# Reading a nanobody interface on an HPt domain

The starting design is a 114-residue nanobody whose three binding loops (CDRs) rest against the helices of an HPt domain-containing protein from a Syntrophobacteraceae bacterium.

Target: MERVEGDRELLRELLHLYFQEYPKLLAGISLAIDSRQADHVERLAHSLKSALLNLSAKPAADAAYHVERLGRDSKFQEAAASLTLLKKQLEVLHNAMVQHLKTSLP

Starting nanobody: QVQLVESGGGLVQAEGSLRLSCLVSGDTYGVIAQGWYRQAPGKQREFVARIRKNDSPSYADSVRGRFTISKDNSKKTLYLQMGSLQPEDTAVYYCRLIKLTSYWGQGTQVTVSS

Predicted complex (target, then binder):
């Protein structure tokens, strides 16, 4: 029981941290695209990808990876379009995670 | 910008012991847990042990009672004390720092001979 509850507590803490941080990452990516800062787009999208992999959200992580690669290649117009799609995927994921937390509460 | 450097691996006889160390450098703000994972040739990386910020440890069933995870915050070092080692414990052992974006060391080889 302790191992299972410890794993659930870790997941809950990670989800709480994710909810606090992913909007900041999205805003930072948008700003970096508008400012044509390729290295910042790459770094921030990489961070978001890594967070999503920690949460086992592979389809969303793949979308973040796409933004990361477009930033690396300085394809800012394509990165902006890709970011719009990613935001939609993250909204869906957000709602699913909230529902998961509800089913894990006493 | 975090770096993790594992050490303490090597060749050891079955039933022997080793202590792995993981030196953590860089920004550790927001870390929620630290842990050890291992990967044997041709297999997927698997969880070994994890210690939370409040020092609460968790272990994989295969190592419970034989391995002990600990940390020394003043030395910024994570430890894995491995006892009663068996050939099945042979793997590359990786240190992991868990925050929003996880960080991994490059690994240290542990080889347990029969």
């Amino acid at each position: 029981m302790e191992r299972v509850e410890g794993d659930r507590e870790l997941l809950r803490e990670l989800l709480h941290l994710y909810f606090q941080e992913y909007p900041k990452l999205l805003a930072g990516i948008s700003l970096a695209i508008d400012s044509r800062q390729a290295d910042h787009v790459e770094r921030l999208a990489h961070s978001l990808k890594s967070a999503l992999l920690n949460l086992s959200a592979k389809p969303a992580a793949d979308a973040a990876y796409h933004v990361e690669r477009l930033g690396r290649d300085s394809k800012f117009q394509e990165a902006a379009a890709s970011l719009t799609l990613l935001k939609k995927q993250l909204e869906v994921l957000h709602n699913a995670m909230v529902q998961h937390l509800k089913t894990s509460l006493p | 910008q975090v770096q993790l450097v594992e050490s303490g691996g090597g060749l050891v006889q079955a039933e022997g012991s080793l202590r792995l160390s993981c030196l953590v450098s860089g920004d550790t703000y927001g870390v929620i847990a630290q842990g050890w994972y291992r990967q044997a040739p041709g297999k997927q990386r698997e969880f070994v042990a994890r210690i939370r910020k409040n020092d609460s440890p968790s272990y994989a069933d295969s190592v419970r009672g034989r391995f002990t995870i600990s940390k020394d915050n003043s030395k910024k070092t994570l430890y894995l004390q491995m006892g009663s080692l068996q050939p099945e414990d042979t793997a590359v052992y990786y240190c992991r720092l868990i925050k929003l974006t996880s960080y991994w060391g490059q690994g240290t080889q542990v080889t347990v001979s029969s």

Numbering runs sequentially along each chain, without an antibody scheme. In CDR1, I32 lies against target L10, E13 and L14. In CDR2, R50 and R52 form salt bridges with the target's acidic D7, E9 and E13. CDR3 sets L100 among target L17, Y18, E21 and A51, and hydrogen-bonds to target N54.

All structures and binding changes here come from a model's assessment of each variant, not from measurement. Each candidate modifies the parent sequence, the best design so far, and replaces it only by scoring above it. Residues belong to the nanobody unless marked as the target's.

## L100→A, S102→N

L100 nestles against target L17 and Y18, while S102 hydrogen-bonds to target N54. What happens with alanine and asparagine in their places?

Prediction: Computed binding goes down, and no reliable pose emerges. Lost leucine packing is a plausible cause, though either substitution could contribute.

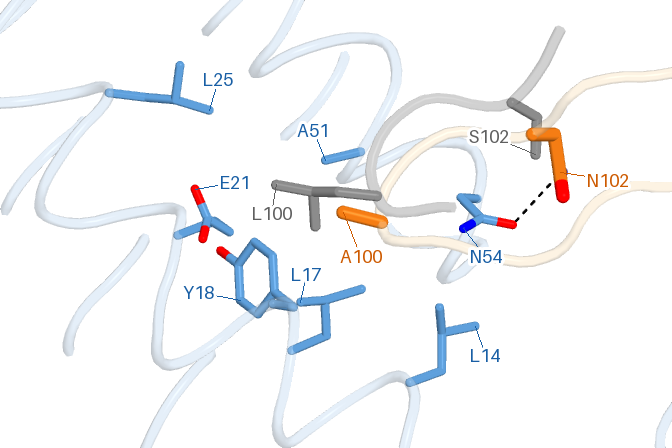
L100→A and S102→N (old side chains gray, new orange) near target L17, Y18 and N54 (blue). Each close-up shows one of several predicted models, with close polar atoms joined by dashes; only those that persist from model to model count as bonds in the text.

## R52→H

R52 forms salt bridges with target E9 and E13. How does histidine compare?

Prediction: The candidate scores level with the parent sequence, which stays. H52 contacts target L10 and hydrogen-bonds to target E13, while K53 gains a salt bridge to that glutamate, perhaps compensating for the arginine.

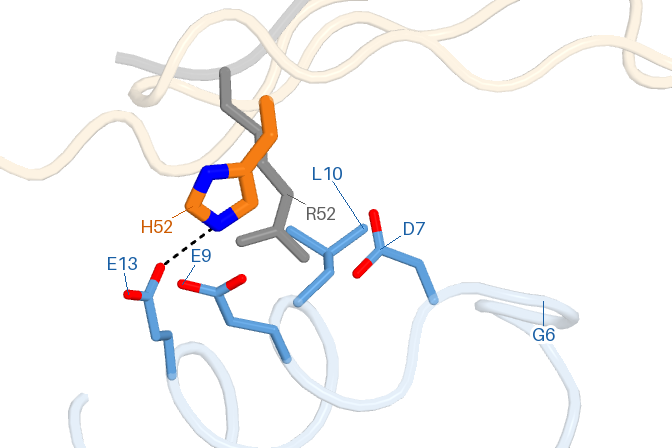
R52→H beside target E9, L10 and E13.

## K53→R

K53 in CDR2 has no steady target contact. Does a different positive side chain matter?

Prediction: Arginine is predicted to boost binding and enters the parent sequence. R53 only grazes target E13, but R52 gains a salt bridge to target D7, and R96 a hydrogen bond to the backbone of target R3. The benefit may be indirect.

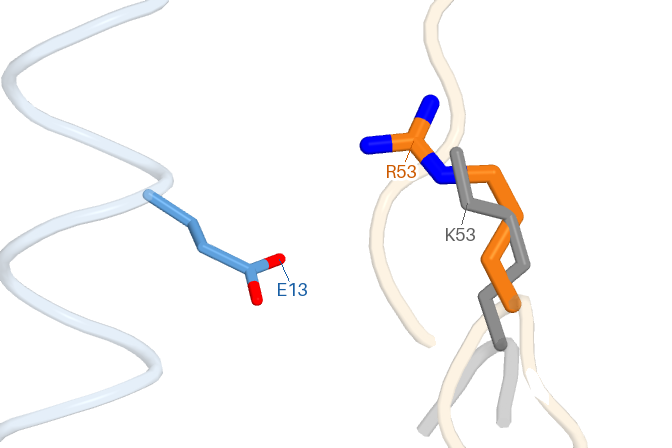
K53→R beside target E13.

## I32→F, R53→S, R96→F, S102→G

I32 meets target L10, E13 and L14, and R53 grazes that glutamate. R96 and S102 hydrogen-bond to target R3 and N54, respectively. What comes of two rings and two smaller residues?

Prediction: Computed binding falls steeply, with no dependable pose. Neither phenylalanine nor glycine offers side-chain hydrogen bonds, which may matter in CDR3.

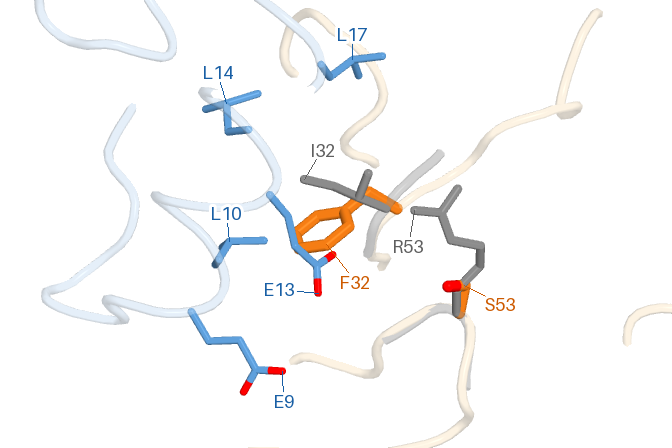
I32→F and R53→S overlaid on the earlier pose, near target L10, E13 and L14.

## I32→Y, A33→M, L100→G, S102→P

I32 and, faintly, A33 touch target L10. L100 contacts target L17, and S102 bonds to target N54. How does reshaping both loops fare?

Prediction: It scores far below the parent sequence and cannot be placed reliably. Glycine removes packing surface, and proline may distort CDR3.

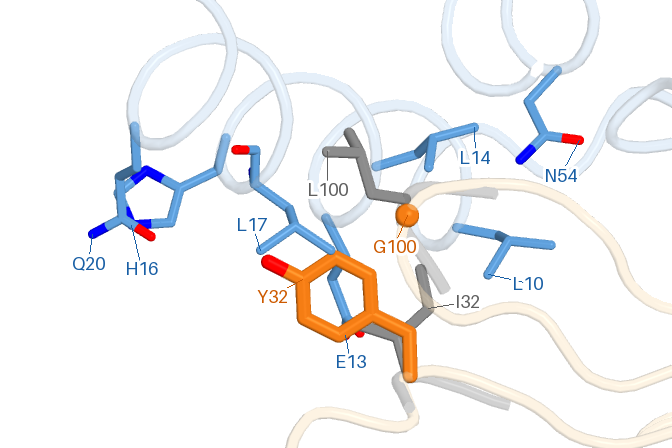
L100→G and I32→Y overlaid on the earlier pose, near target L10, L14 and L17.

## I32→Q, A33→F, R96→Q, S102→T

I32 and A33 adjoin target L10, while R96 and S102 bond to target R3 and N54. What do two glutamines, phenylalanine and threonine bring?

Prediction: This is a much poorer predicted binder, lacking a credible pose. Polar Q32 may suit the target's leucines badly, but its effect is not isolated.

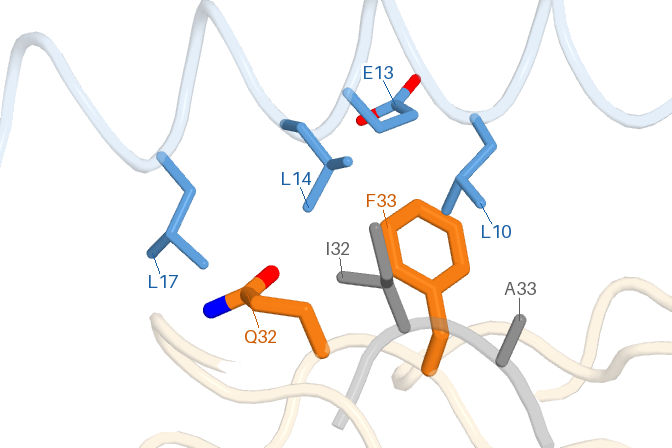
I32→Q and A33→F near target L10, L14 and L17.

## I32→R, R52→T, R96→V, S102→A

I32 contacts target L14, R52 pairs with the acidic patch, and R96 and S102 bond to target R3 and N54. What if charge and polarity are redistributed?

Prediction: The candidate underperforms severely in silico, and its placement is uncertain. It probably sacrifices polar contacts while putting a charge beside leucines.

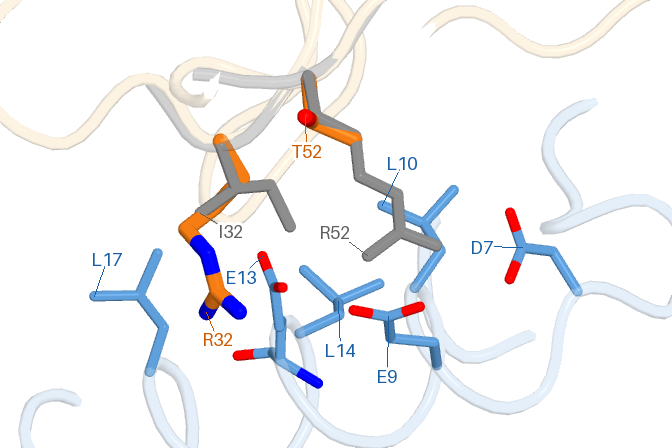
I32→R and R52→T overlaid on the earlier pose, near target D7, E9 and L14.

## R53→Y, L100→K

R53 brushes target E13, and L100 sits among target L17, Y18, E21 and A51. How do tyrosine and lysine fit?

Prediction: The pair is predicted to diminish binding greatly, leaving no trustworthy pose. Despite target E21, the largely nonpolar site may disfavor lysine; losing R53 could also hurt.

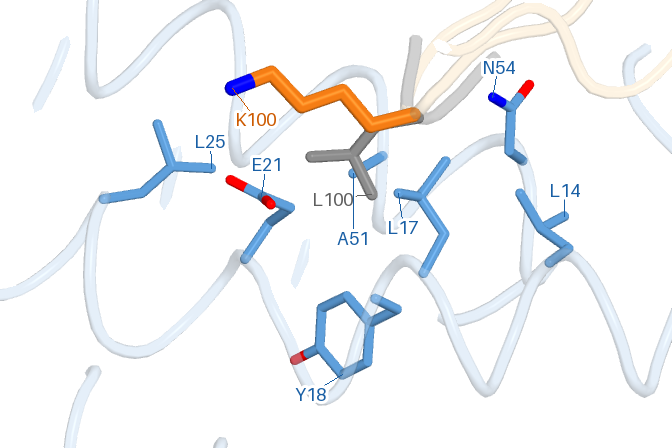
L100→K overlaid on the earlier pose, near target L17, Y18 and E21.

## K99→V, L100→M, T101→L, S102→Y

K99, L100 and S102 hydrogen-bond to target N54, and T101 rests on target S47 and S50. What does a more hydrophobic CDR3 do?

Prediction: Computed binding drops sharply, without a convincing pose. This loop may need particular shapes and hydrogen bonds more than general greasiness.

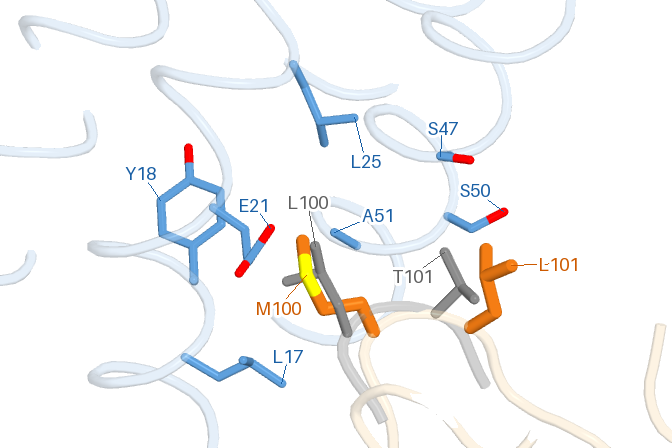
L100→M and T101→L near target Y18, S47 and S50.

## I32→N, R50→Y, L100→F, S102→L

I32 and L100 cover target leucines, R50 pairs with target E5 and D7, and S102 bonds to target N54. What follows when all four change?

Prediction: The result is a far poorer predicted binder with no settled pose. Tyrosine cannot replace the salt bridges of R50, one of several possible causes.

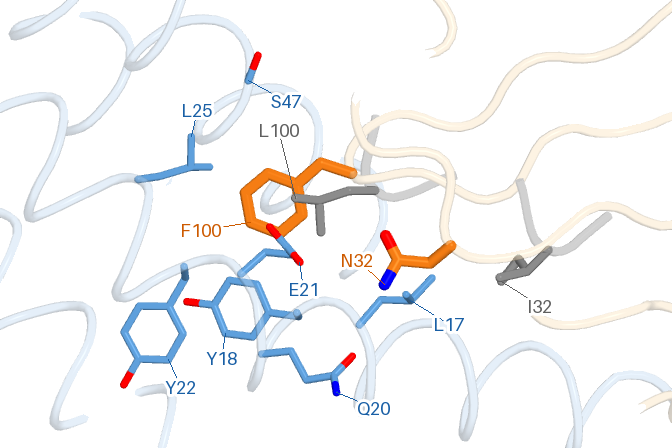
L100→F and I32→N with target L17, Y18 and E21.

## R52→S, R96→N, L100→G, T101→S

R52 reaches the acidic patch, R96 target R3, L100 target Y18, and T101 target S47. How do smaller residues perform throughout?

Prediction: They score far below the parent sequence, and the pose is unresolved. Shortening all four probably removes too much contact surface.

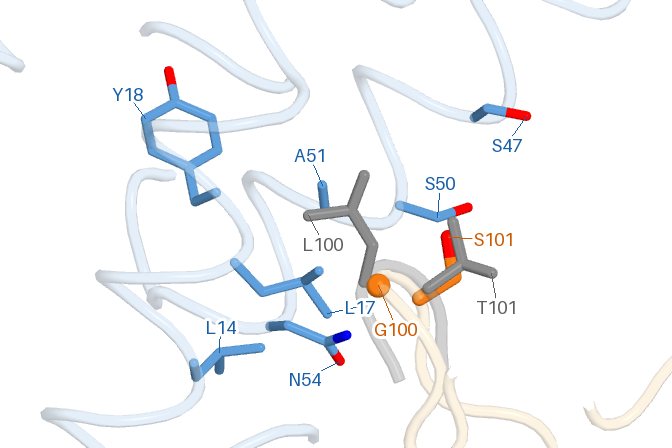
L100→G and T101→S overlaid on the earlier pose, near target Y18, S47 and S50.

## G30→A, R52→L, L100→V, S102→A

G30 skims target L17, which L100 contacts more fully. R52 pairs with the acidic patch, and S102 bonds to target N54. What do aliphatic replacements do?

Prediction: Computed binding goes down heavily, with no reliable placement. Valine's shorter reach and the missing serine hydroxyl are possible reasons.

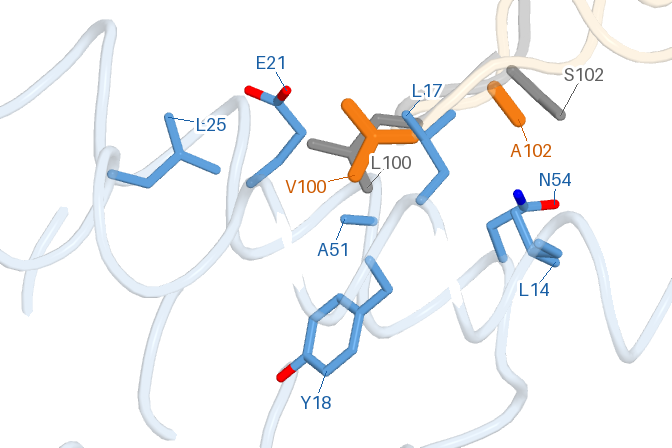
L100→V and S102→A near target L17, Y18 and N54.

## I32→V, R52→L, I98→L, T101→L

I32 contacts target L10, E13 and L14, and R52 the acidic patch. I98 grazes target L10, while T101 meets target S47 and S50. How do valine and three leucines compare?

Prediction: The candidate underperforms in silico. L98 covers target L10 and L14, and L101 keeps threonine's partners, but V32 retains only target E13. The R52 salt bridges disappear, as do contacts with target R3 and E5. These losses may outweigh the new packing.

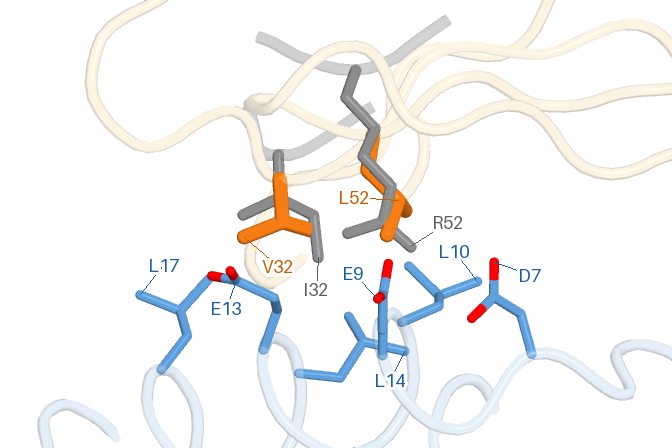
R52→L and I32→V near target E9, L10 and E13.

## N54→R, I98→Y, K99→A, T101→Y

The nanobody's own N54 has no steady contact. I98 grazes target L10, the K99 backbone bonds to target N54, and T101 meets target S47 and S50. What does this combination do?

Prediction: Computed binding goes up greatly, and all four substitutions join the parent sequence. Y98 rests against target L10, Y101 additionally reaches target A51, and A99 keeps the backbone bond, while R54 finds no steady partner. Broader aromatic packing may explain the gain, though no substitution is tested alone.

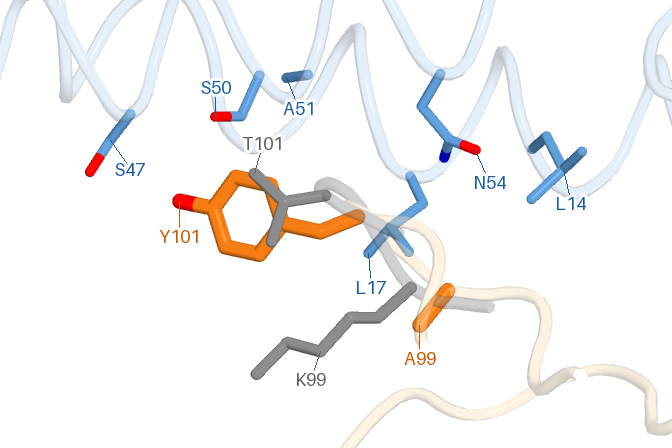
T101→Y and K99→A near target S47, S50, A51 and N54.

## R52→Y, S58→G, R96→K, S102→D

R52 now pairs with target D7, S58 lacks a steady contact, and both R96 and S102 hydrogen-bond to target N54. How does the interface respond?

Prediction: The candidate scores far below the parent sequence. Y52 loses the salt bridge, D102 hardly reaches target N54, and K96 lies near the positive target R3. Lost bonds and charge repulsion probably contribute.

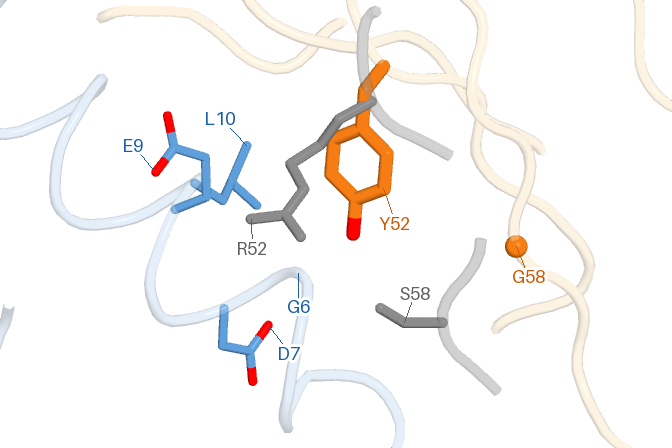
R52→Y and S58→G with target D7, E9 and L10.

## R96→K, A99→L

R96 and the backbone of A99 both bond to target N54. What if one keeps its charge and the other grows?

Prediction: The pair is predicted to diminish binding sharply. L99 keeps the backbone bond and adds contact with target L17, but K96 has no steady partner. Arginine's reach and hydrogen-bonding group may matter beyond charge, although leucine could share responsibility.

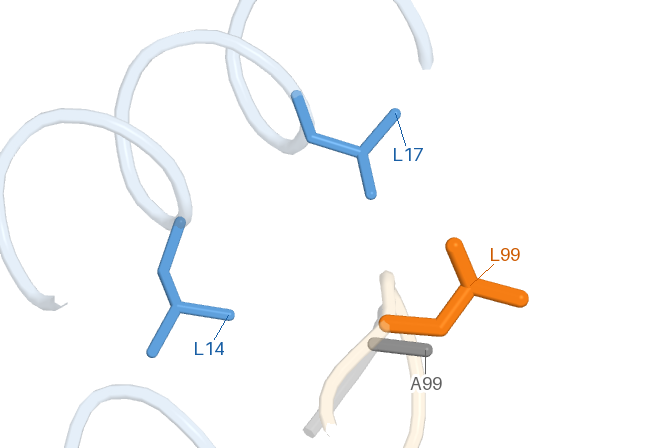
A99→L beside target L14 and L17.

## I32→S, Y98→L, Y101→S, S102→N

I32 and Y98 contact target L10, Y101 covers target S47, S50 and A51, and S102 bonds to target N54. What results from exchanging all four?

Prediction: Computed binding plunges, and no dependable pose remains. Reduced packing by both loops is a likely contributor.

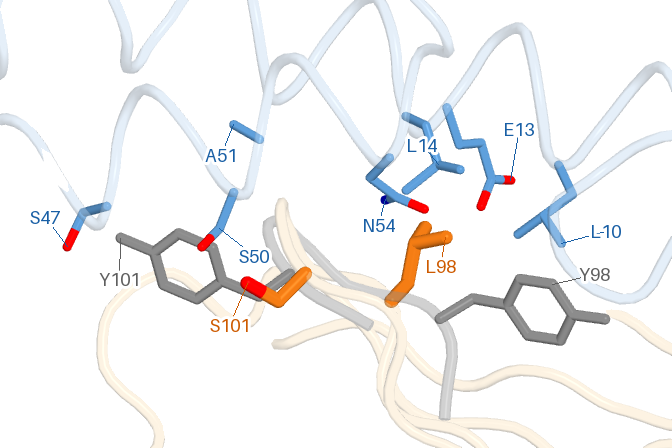
Y98→L and Y101→S near target L10, S47 and A51.

## G30→K, R52→L

G30 skims target L17, while R52 pairs with target D7 and touches target L10. What if a positive charge moves from CDR2 to CDR1?

Prediction: The candidate outperforms the parent sequence in silico and replaces it. K30 lies along target L17 and hydrogen-bonds to target Q20, Y29 gains a bond to target E21, and L52 contacts target E9. The new CDR1 contacts may outweigh losses that include the salt bridge and I32's contact with target L10, but neither substitution is isolated.

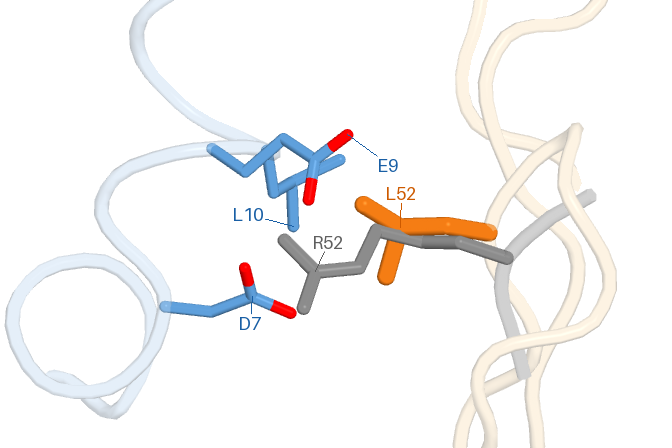
R52→L near target D7, E9 and L10.

## What this target wants from a binder

The best design carries G30→K, R52→L, K53→R, N54→R, I98→Y, K99→A and T101→Y. It is a far better predicted binder than the start, with a confidently modelled interface.

Final nanobody: QVQLVESGGGLVQAEGSLRLSCLVSGDTYKVIAQGWYRQAPGKQREFVARILRRDSPSYADSVRGRFTISKDNSKKTLYLQMGSLQPEDTAVYYCRLYALYSYWGQGTQVTVSS

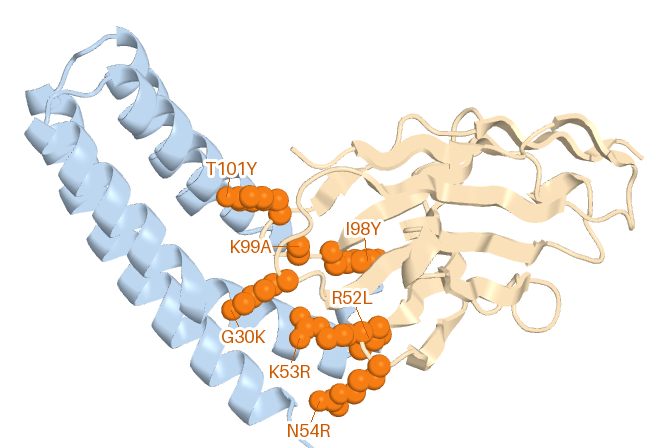
The final complex, with the target pale blue, the nanobody pale orange and side chains that differ from the start as orange spheres.

The predictions favor a hydrophobic center, with I32 against target L14 and L17, and L100 among target L17, Y18, E21 and A51. Tyrosines flank it, Y98 on target L10 and L14, and Y101 on target S47, S50 and A51. Target N54 takes hydrogen bonds from the CDR3 backbone and the small, polar S102.

At the edges, the predictions favor R50 paired with target D7, arginine at 53, and Y29 and K30 reaching target E21 and Q20. Position 52 can do without a salt bridge.

They disfavor replacing I32, R96, L100 or S102, even with similar residues. Every candidate that does so scores below its parent sequence, although these substitutions always come with others, so their individual costs remain uncertain.